A tyrosine on one strand of the target, a thioesterase domain-containing protein from Cellvibrio, marks a site made mostly of strands and lined with glutamates and threonines. The binder is an antibody Fv.

Target sequence: MNHSFDSVNNILTHHPLKALFNTHIRDYDSGRVVLELKTLDQFADIRRLRGTFGCIVDCLACIAGRDSIGDCSVSEYEINFHSSSFSHELVASASIEYSNTQCATYSCSIYAKEDSQNRLIAESQGTLFKN

Starting Fv: VH: EVQLVQSGAEVKKPGASVKVSCEASGYSLKFKPINWVRQATGQGPEWMGWMLPAVGKSGYAQKFQGRVTLTGDTSISTAYMELSSLRSEDTAVYYCARFVINREVGITQAFGLWGRGTLVTVSS VL: DIVMTQSPSILSASVGDRVTITCRASQTNYNRLAWYQQKPAEAPKLLIYKASNLESGVPSRFSGSGSGTEFTLTISSLQPDDFGIYYCQQSTDDPINFGQGTKVEIK

In silico complex, binder last:
């Protein structure tokens, strides 16, 4: 079942992630999503909490997985951090690498947005289960 | 250097079991399905099943259901295929394989990385 | 189960020939169709995935096309290194399966 761009946009508009970030879909295709994120000014210190990257990953992975397995949740995952610093502007991308009717696997990368070349700050891999 | 390193050749008698190992090197096995494919001499490849180590889930081709067990140990980056109640027609080369990862095209489910194979010979 | 049928079973050709191998699926799929080359005593080598995507390191004389139930592997100018057995593979539905193979012999 394919979801329209409008359906994905509606998910983002109502997603809890917007309590921490301004979000914008940069690219979307079946099994792939790229978001631009800006940290809200009042939460500059909270971005030091590495758990906020988990929120980004959860959001992107589940959006990417919807075309394959529909409404889904992250089951197990890991996040590897490559930098302790990032700009308030981020680019995150997620891709589904495998799916069947009940589960999927994803990869996700989070970059600091920079003029010349985006800098990788975190990577995640994990599994999704159909709700 | 991403590779899959398989255990060595085995000779078995009918009725025995065999357990073939497949060690992943240069990437994390945990969140990547590992597949098992066998090939008897003069025959095409035959998919046996898949296993996802992170959650311990597996799926088997119907032909092998009840005789094959696919497992993994992420602490040593190794997957295993165990085939029981061996018959002479189980004589084949057994491969582990991983899907191509190309995030620009999405799901491929095509085998881009193969082990070199493990010959299992079943003879009386 | 989706059954994959290749034709021809054996193909004799000369160096420089254009070679075409066909793979037919018993049901429509989502272009999750791959092509492999296999030489004696080696694992299959991936050539094409998702019907038309060329795997890294594979010469550009190999190409794939088709959709639905009929898929084609083409070698535009056969080289001595291209003899072997070619397999198609579908992964739209479990079980994943392969065609029975096409042996390409140099005449």
């Amino acid at each position: 079942m394919n979801h329209s761009f409008d359906s994905v946009n509606n998910i983002l508009t109502h997603h809890p992630l917007k309590a921490l970030f301004n979000t914008h879909i940069r690219d979307y295709d079946s099994g792939r999503v790229v978001l631009e994120l800006k940290t809200l000014d009042q939460f500059a210190d909270i971005r030091r909490l590495r758990g906020t990257f988990g929120c980004i990953v959860d959001c992107l992975a589940c959006i990417a997985g919807r075309d394959s397995i529909g409404d889904c949740s992250v089951s197990e995952y890991e996040i590897n951090f490559h930098s302790s610093s990032f700009s308030h502007e981020l680019v995150a991308s997620a891709s589904i690498e495998y799916s069947n009717t009940q589960c999927a696997t994803y990869s996700c990368s989070i970059y600091a947005k920079e003029d010349s070349q985006n800098r990788l700050i975190a990577e995640s891999q994990g599994t999704l289960f159909k709700n | 250097e991403v590779q899959l390193v398989q255990s060595g050749a085995e000779v078995k008698k009918p009725g025995a079991s065999v357990k073939v190992s497949c060690e992943a090197s240069g990437y994390s096995l945990k969140f990547k399905p590992i597949n098992w494919v066998r090939q008897a001499t003069g025959q095409g490849p035959e998919w046996m099943g898949w296993m996802l180590p992170a959650v311990g889930k597996s799926g088997y081709a119907q032909k092998f259901q009840g005789r094959v067990t696919l497992t993994g140990d992420t602490s040593i980056s190794t997957a295993y295929m165990e085939l029981s109640s061996l018959r002479s027609e189980d004589t084949a080369v057994y491969y582990c394989a991983r899907f191509v990862i190309n995030r620009e095209v999405g799901i491929t489910q095509a085998f881009g990385l193969w082990g070199r194979g493990t010959l299992v010979t079943v003879s009386s | 189960d989706i059954v994959m049928t290749q034709s021809p079973s054996i193909l004799s050709a000369s160096v420089g020939d254009r070679v075409t191998i066909t793979c037919r699926a018993s049901q429509t799929n989502y272009n999750r169709l791959a092509w492999y080359q296999q030489k004696p005593a080696e694992a299959p080598k991936l050539l094409i995935y998702k019907a038309s995507n060329l795997e890294s390191g594979v010469p550009s004389r190999f190409s794939g096309s088709g959709s639905g139930t009929e898929f084609t592997l083409t070698i535009s100018s056969l080289q001595p290194d291209d003899f072997g057995i070619y397999y198609c593979q579908q992964s739209t539905d479990d079980p994943i399966n392969f065609g029975q193979g096409t042996k390409v012999e140099i005449k």

HC and LC mark the binder's heavy and light chains, each numbered sequentially rather than by an antibody scheme; unprefixed residues are the target's. Every structure and effect here comes from a computed prediction and its interface score, with nothing measured.

At the start, HC P33, F99 and Q109 gather around that tyrosine, Y98. HC K32 forms a salt bridge with E97, and HC F31 lies across E76, Y77, E78, Q125 and G126. This design is the reference until a variant outscores it.

HC G106R is predicted to diminish binding. The CDR-H3 glycine only grazes I96, and the arginine variant has no reliable pose. The loop may need glycine's flexibility or small size.

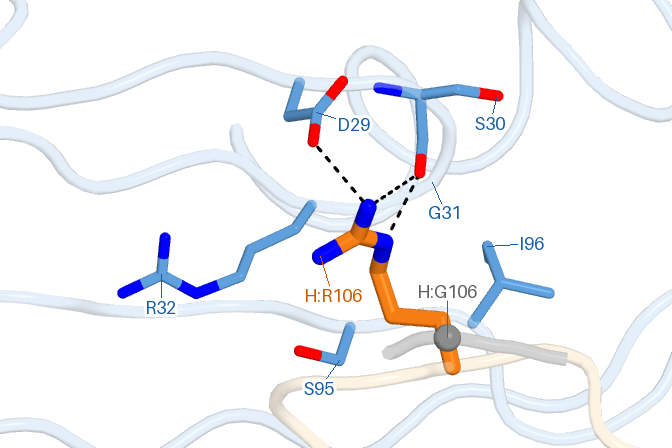
HC G106R near target D29 to R32, S95 and I96, with the old side chain in gray, the new in orange and target residues in blue. Here and below, any dashes link polar atoms that lie close in one sampled model; the text follows the consensus of the predictions, so the two can differ.

HC W50Y with HC R103Y is predicted to destabilize the complex severely. In the reference, HC W50 brushes Y98 and N100, while HC R103 rests on S95 and makes a backbone hydrogen bond to R32. The variant cannot be placed with confidence, so either the smaller ring or the lost charge could be responsible.

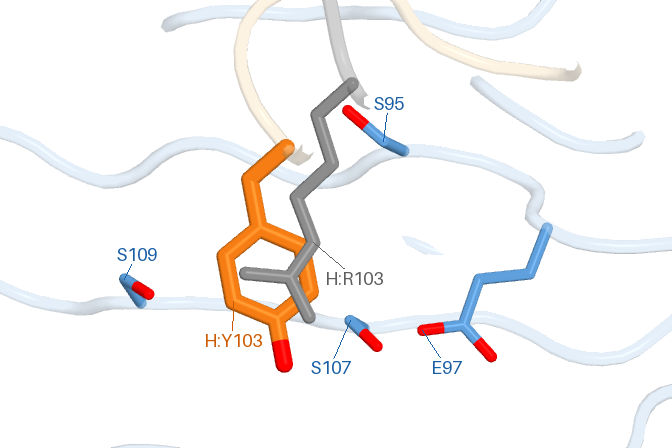
HC R103Y with target S95, E97, S107 and S109.

HC F99L with HC Q109M leaves predicted affinity about unchanged. Both CDR-H3 positions lie against Y98 before and after, suggesting that the tyrosine accepts aliphatic neighbors as readily as the original ring and amide.

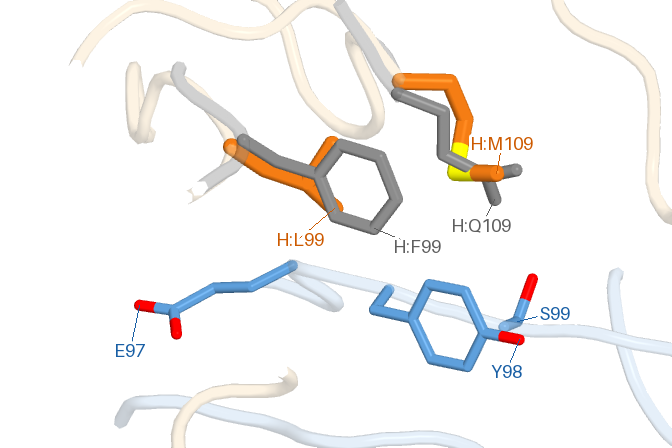
HC Q109M and F99L with target E97, Y98 and S99.

HC N102R with HC Q109K is level with the reference by the score. Neither residue at HC 102 holds a steady contact. The lysine keeps glutamine's packing on Y98 and adds a hydrogen bond to the S99 backbone, which brings no net gain in this pairing.

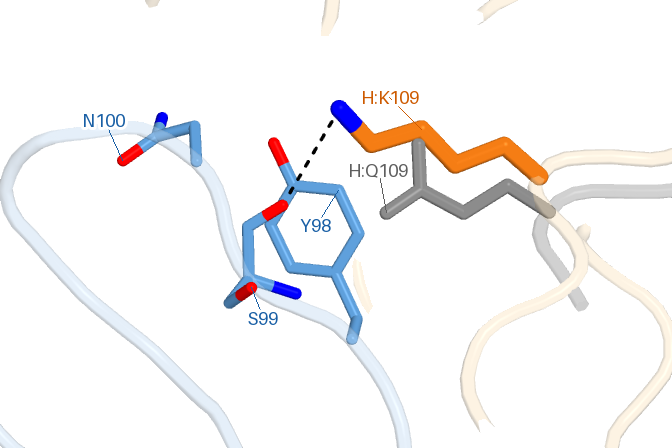
HC Q109K with target Y98, S99 and N100.

With HC Q109F, predicted affinity decreases sharply. Glutamine's contact with Y98 gives way to an uncertain pose. Since methionine and lysine are accommodated, the space beside the tyrosine probably suits a flexible chain better than a rigid ring.

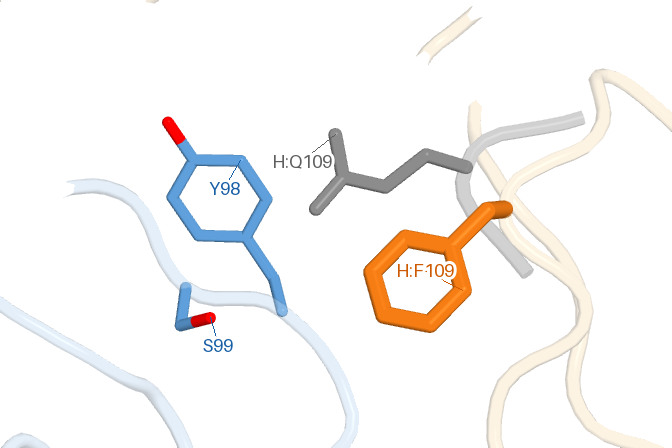
HC Q109F, overlaid on the reference pose, with target Y98 and S99.

HC G106R with HC I107Y is expected to reduce affinity. The arginine now reaches D29, S30 and G31, forming a salt bridge with D29 and a hydrogen bond to the S30 backbone. The tyrosine keeps isoleucine's contact with I96, adds a backbone hydrogen bond there, and touches G31 and S68. However, HC I101 loses E97 and HC R103 loses S95. The bulkier pair appears to gain its contacts by disturbing the rest of CDR-H3.

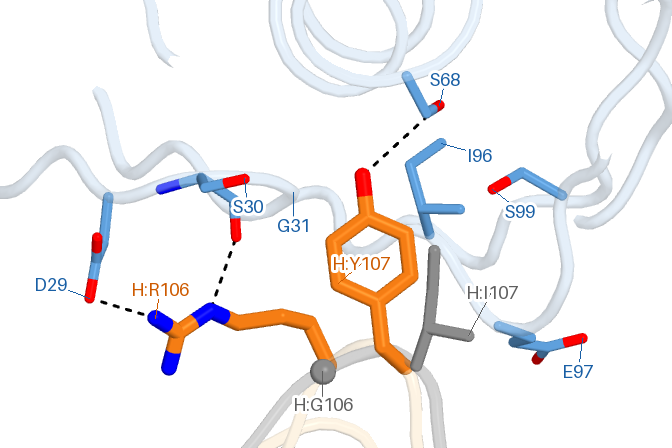
HC I107Y and G106R with target residues including D29, S30, G31, S68 and I96.

HC K30D with HC F31V is inferior by the score, and its pose is unresolved. HC K30 only skims E76, but HC F31 covers a broad patch of strand that valine is probably too small to span. Aspartate could also be repelled by E76 and E78; the two effects cannot be separated.

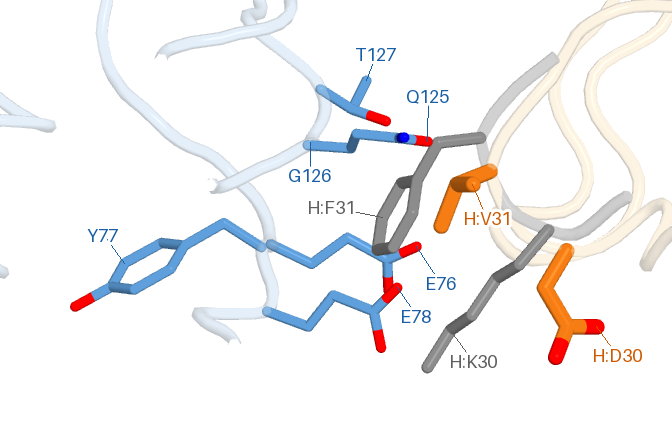
HC F31V and K30D with target E76 to E78 and Q125 to T127.

HC P33V with HC V55I is predicted to boost binding. Valine at HC 33 retains proline's contact with Y98 but gives up T105. In CDR-H2, the longer isoleucine trades F129 for C103 and T127. These branched hydrophobic side chains may fit the strand surface more closely, though neither is tested alone. This variant becomes the reference.

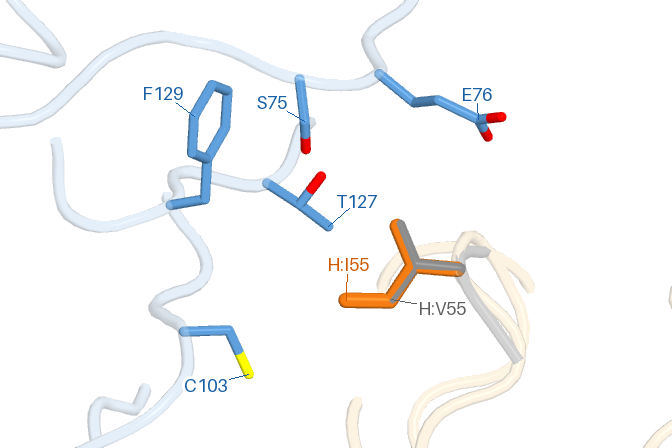
HC V55I with target S75, E76, C103, T127 and F129.

HC F99I with HC Q109K is expected to enhance affinity, and both swaps are kept. Both positions still press on Y98, the lysine again bonds to the S99 backbone, and HC N35 gains a hydrogen bond to Y98. Replacing the phenylalanine ring may let the tyrosine settle within reach of that asparagine. The lysine brought no gain in its earlier pairing, so the benefit may depend on the isoleucine or on the updated reference.

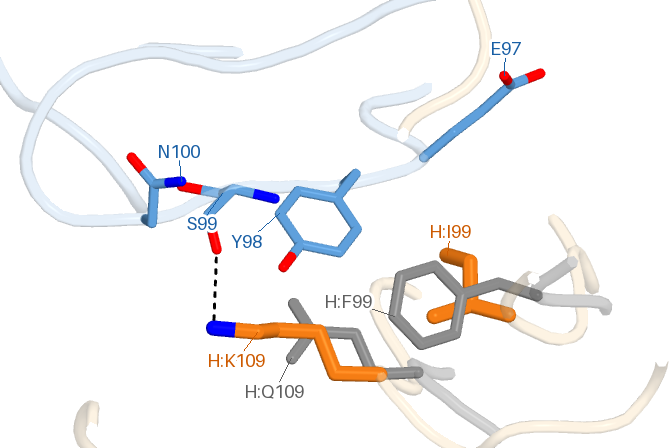
HC Q109K and F99I with target E97 to N100.

HC V33S with HC W50F is predicted to diminish binding greatly, leaving no dependable pose. In the reference, the valine sits against Y98 and the tryptophan now lies on N100, Q102 and C103. Both swaps remove nonpolar surface, which plausibly loosens the fit. Both variants that shrink HC W50 fare badly, although each carries a second swap.

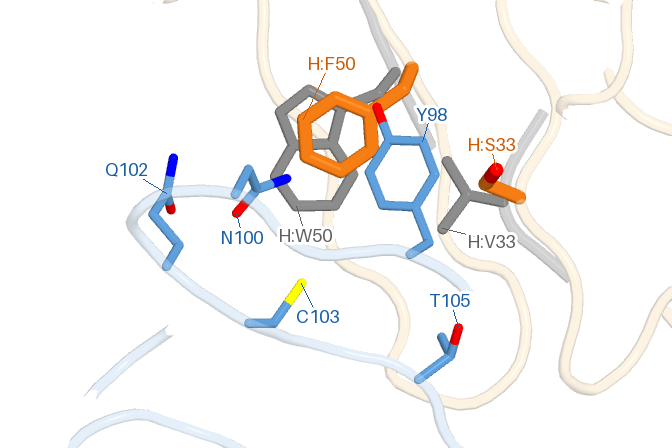
HC W50F and V33S, overlaid on the reference pose, with target Y98, N100, Q102, C103 and T105.

LC A51V has essentially no effect on the score. This CDR-L2 position makes no lasting target contact as either alanine or valine, and the reference stands.

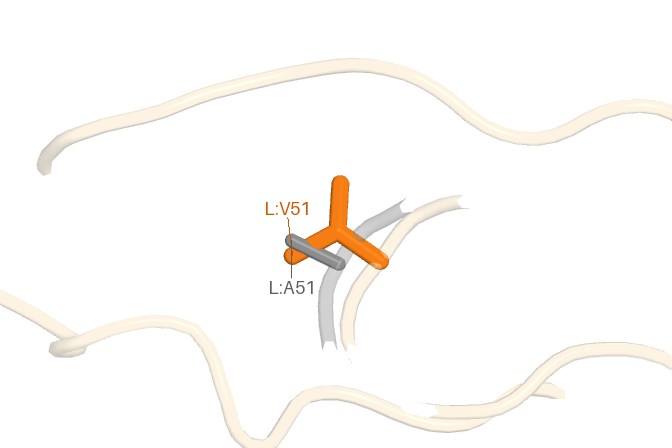
LC A51V, with no target residue near enough to draw.

For HC A54L with HC K109S, predicted affinity decreases steeply. Alanine lightly touches E76 and T127, and leucine only grazes E76. Serine loses both the Y98 packing and the S99 hydrogen bond, presumably because it is too short. HC N35 also loses its bond to Y98, and HC F31 slips off E76 and T127. New contacts fail to compensate: a salt bridge from HC K30 to E78, HC W50 against Y98, and a backbone hydrogen bond from HC E104 to R32. Either swap could drive this rearrangement.

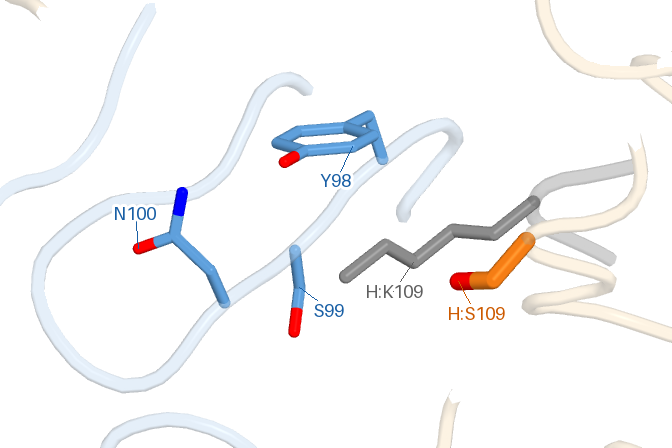
HC K109S with target Y98, S99 and N100.

HC L52F with HC I101R is predicted to destabilize the complex strongly. The reference leucine lies on T105 and T127, and the isoleucine against E97. Arginine might seem a natural partner for that glutamate, but no credible pose emerges. Crowding by either larger side chain is a possible cause.

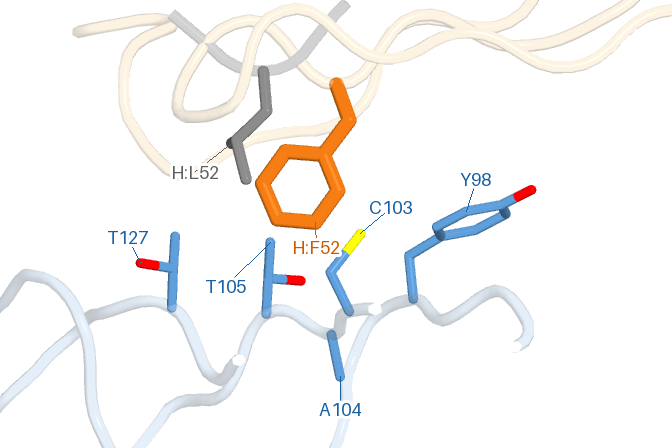
HC L52F with target Y98, C103 to T105 and T127.

LC P95S is superior by the score and becomes the reference. Neither proline nor serine contacts the target steadily, but neighboring LC D94 now packs against T101 and hydrogen bonds to it, including to its backbone. Removing proline's constraint probably lets CDR-L3 adjust toward this target loop.

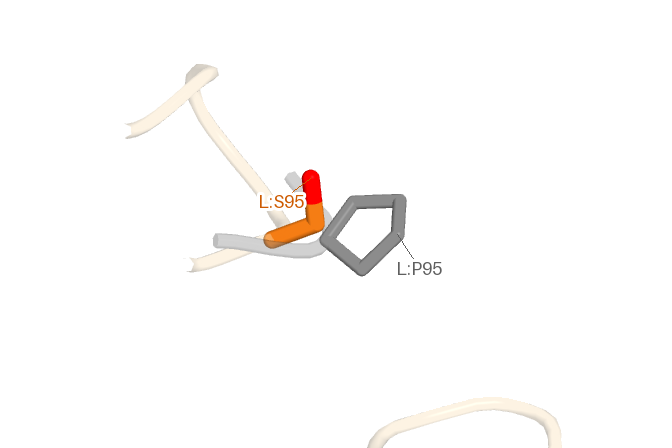
LC P95S, with no target residue within drawing range.

The best design combines HC P33V, V55I, F99I and Q109K with LC P95S. It is far superior to the start by the score, and its predicted interface is confident.

Final Fv: VH: EVQLVQSGAEVKKPGASVKVSCEASGYSLKFKVINWVRQATGQGPEWMGWMLPAIGKSGYAQKFQGRVTLTGDTSISTAYMELSSLRSEDTAVYYCARIVINREVGITKAFGLWGRGTLVTVSS VL: DIVMTQSPSILSASVGDRVTITCRASQTNYNRLAWYQQKPAEAPKLLIYKASNLESGVPSRFSGSGSGTEFTLTISSLQPDDFGIYYCQQSTDDSINFGQGTKVEIK

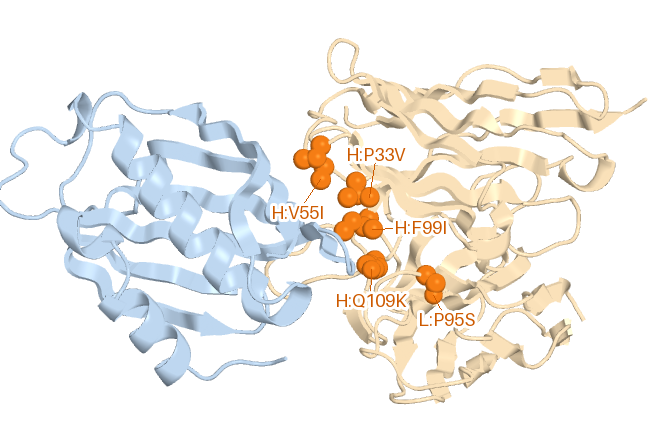
The whole final complex, with the target in pale blue, the binder in pale orange and side chains that differ from the start as orange spheres.

The predictions favor a binder that surrounds Y98 with compact hydrophobic side chains at HC 33 and 99, a hydrogen-bonding asparagine at HC 35, and a long, flexible residue at HC 109, where lysine also reaches the S99 backbone. In the final model, the positive charges of HC K32 and R103 pair with E97, while HC I101 and I107 lie against E97 and I96. Large aromatics suit HC 31, over the E76 to E78 and Q125 to T127 strands, and HC 50, against N100 and C103. Aliphatic HC L52 and I55 cover T127 and its neighbors, and a proline-free LC 95 goes with LC D93 and D94 meeting T101.

The predictions disfavor phenylalanine at HC 109 and arginine at HC 106. With less certainty, because the swaps come in pairs, they also argue against serine at HC 33 or 109, smaller residues at HC 31 or 50, tyrosine at HC 103, and extra bulk at HC 52, 54 or 101. New salt bridges are not favored when they come at the cost of existing packing on the strands.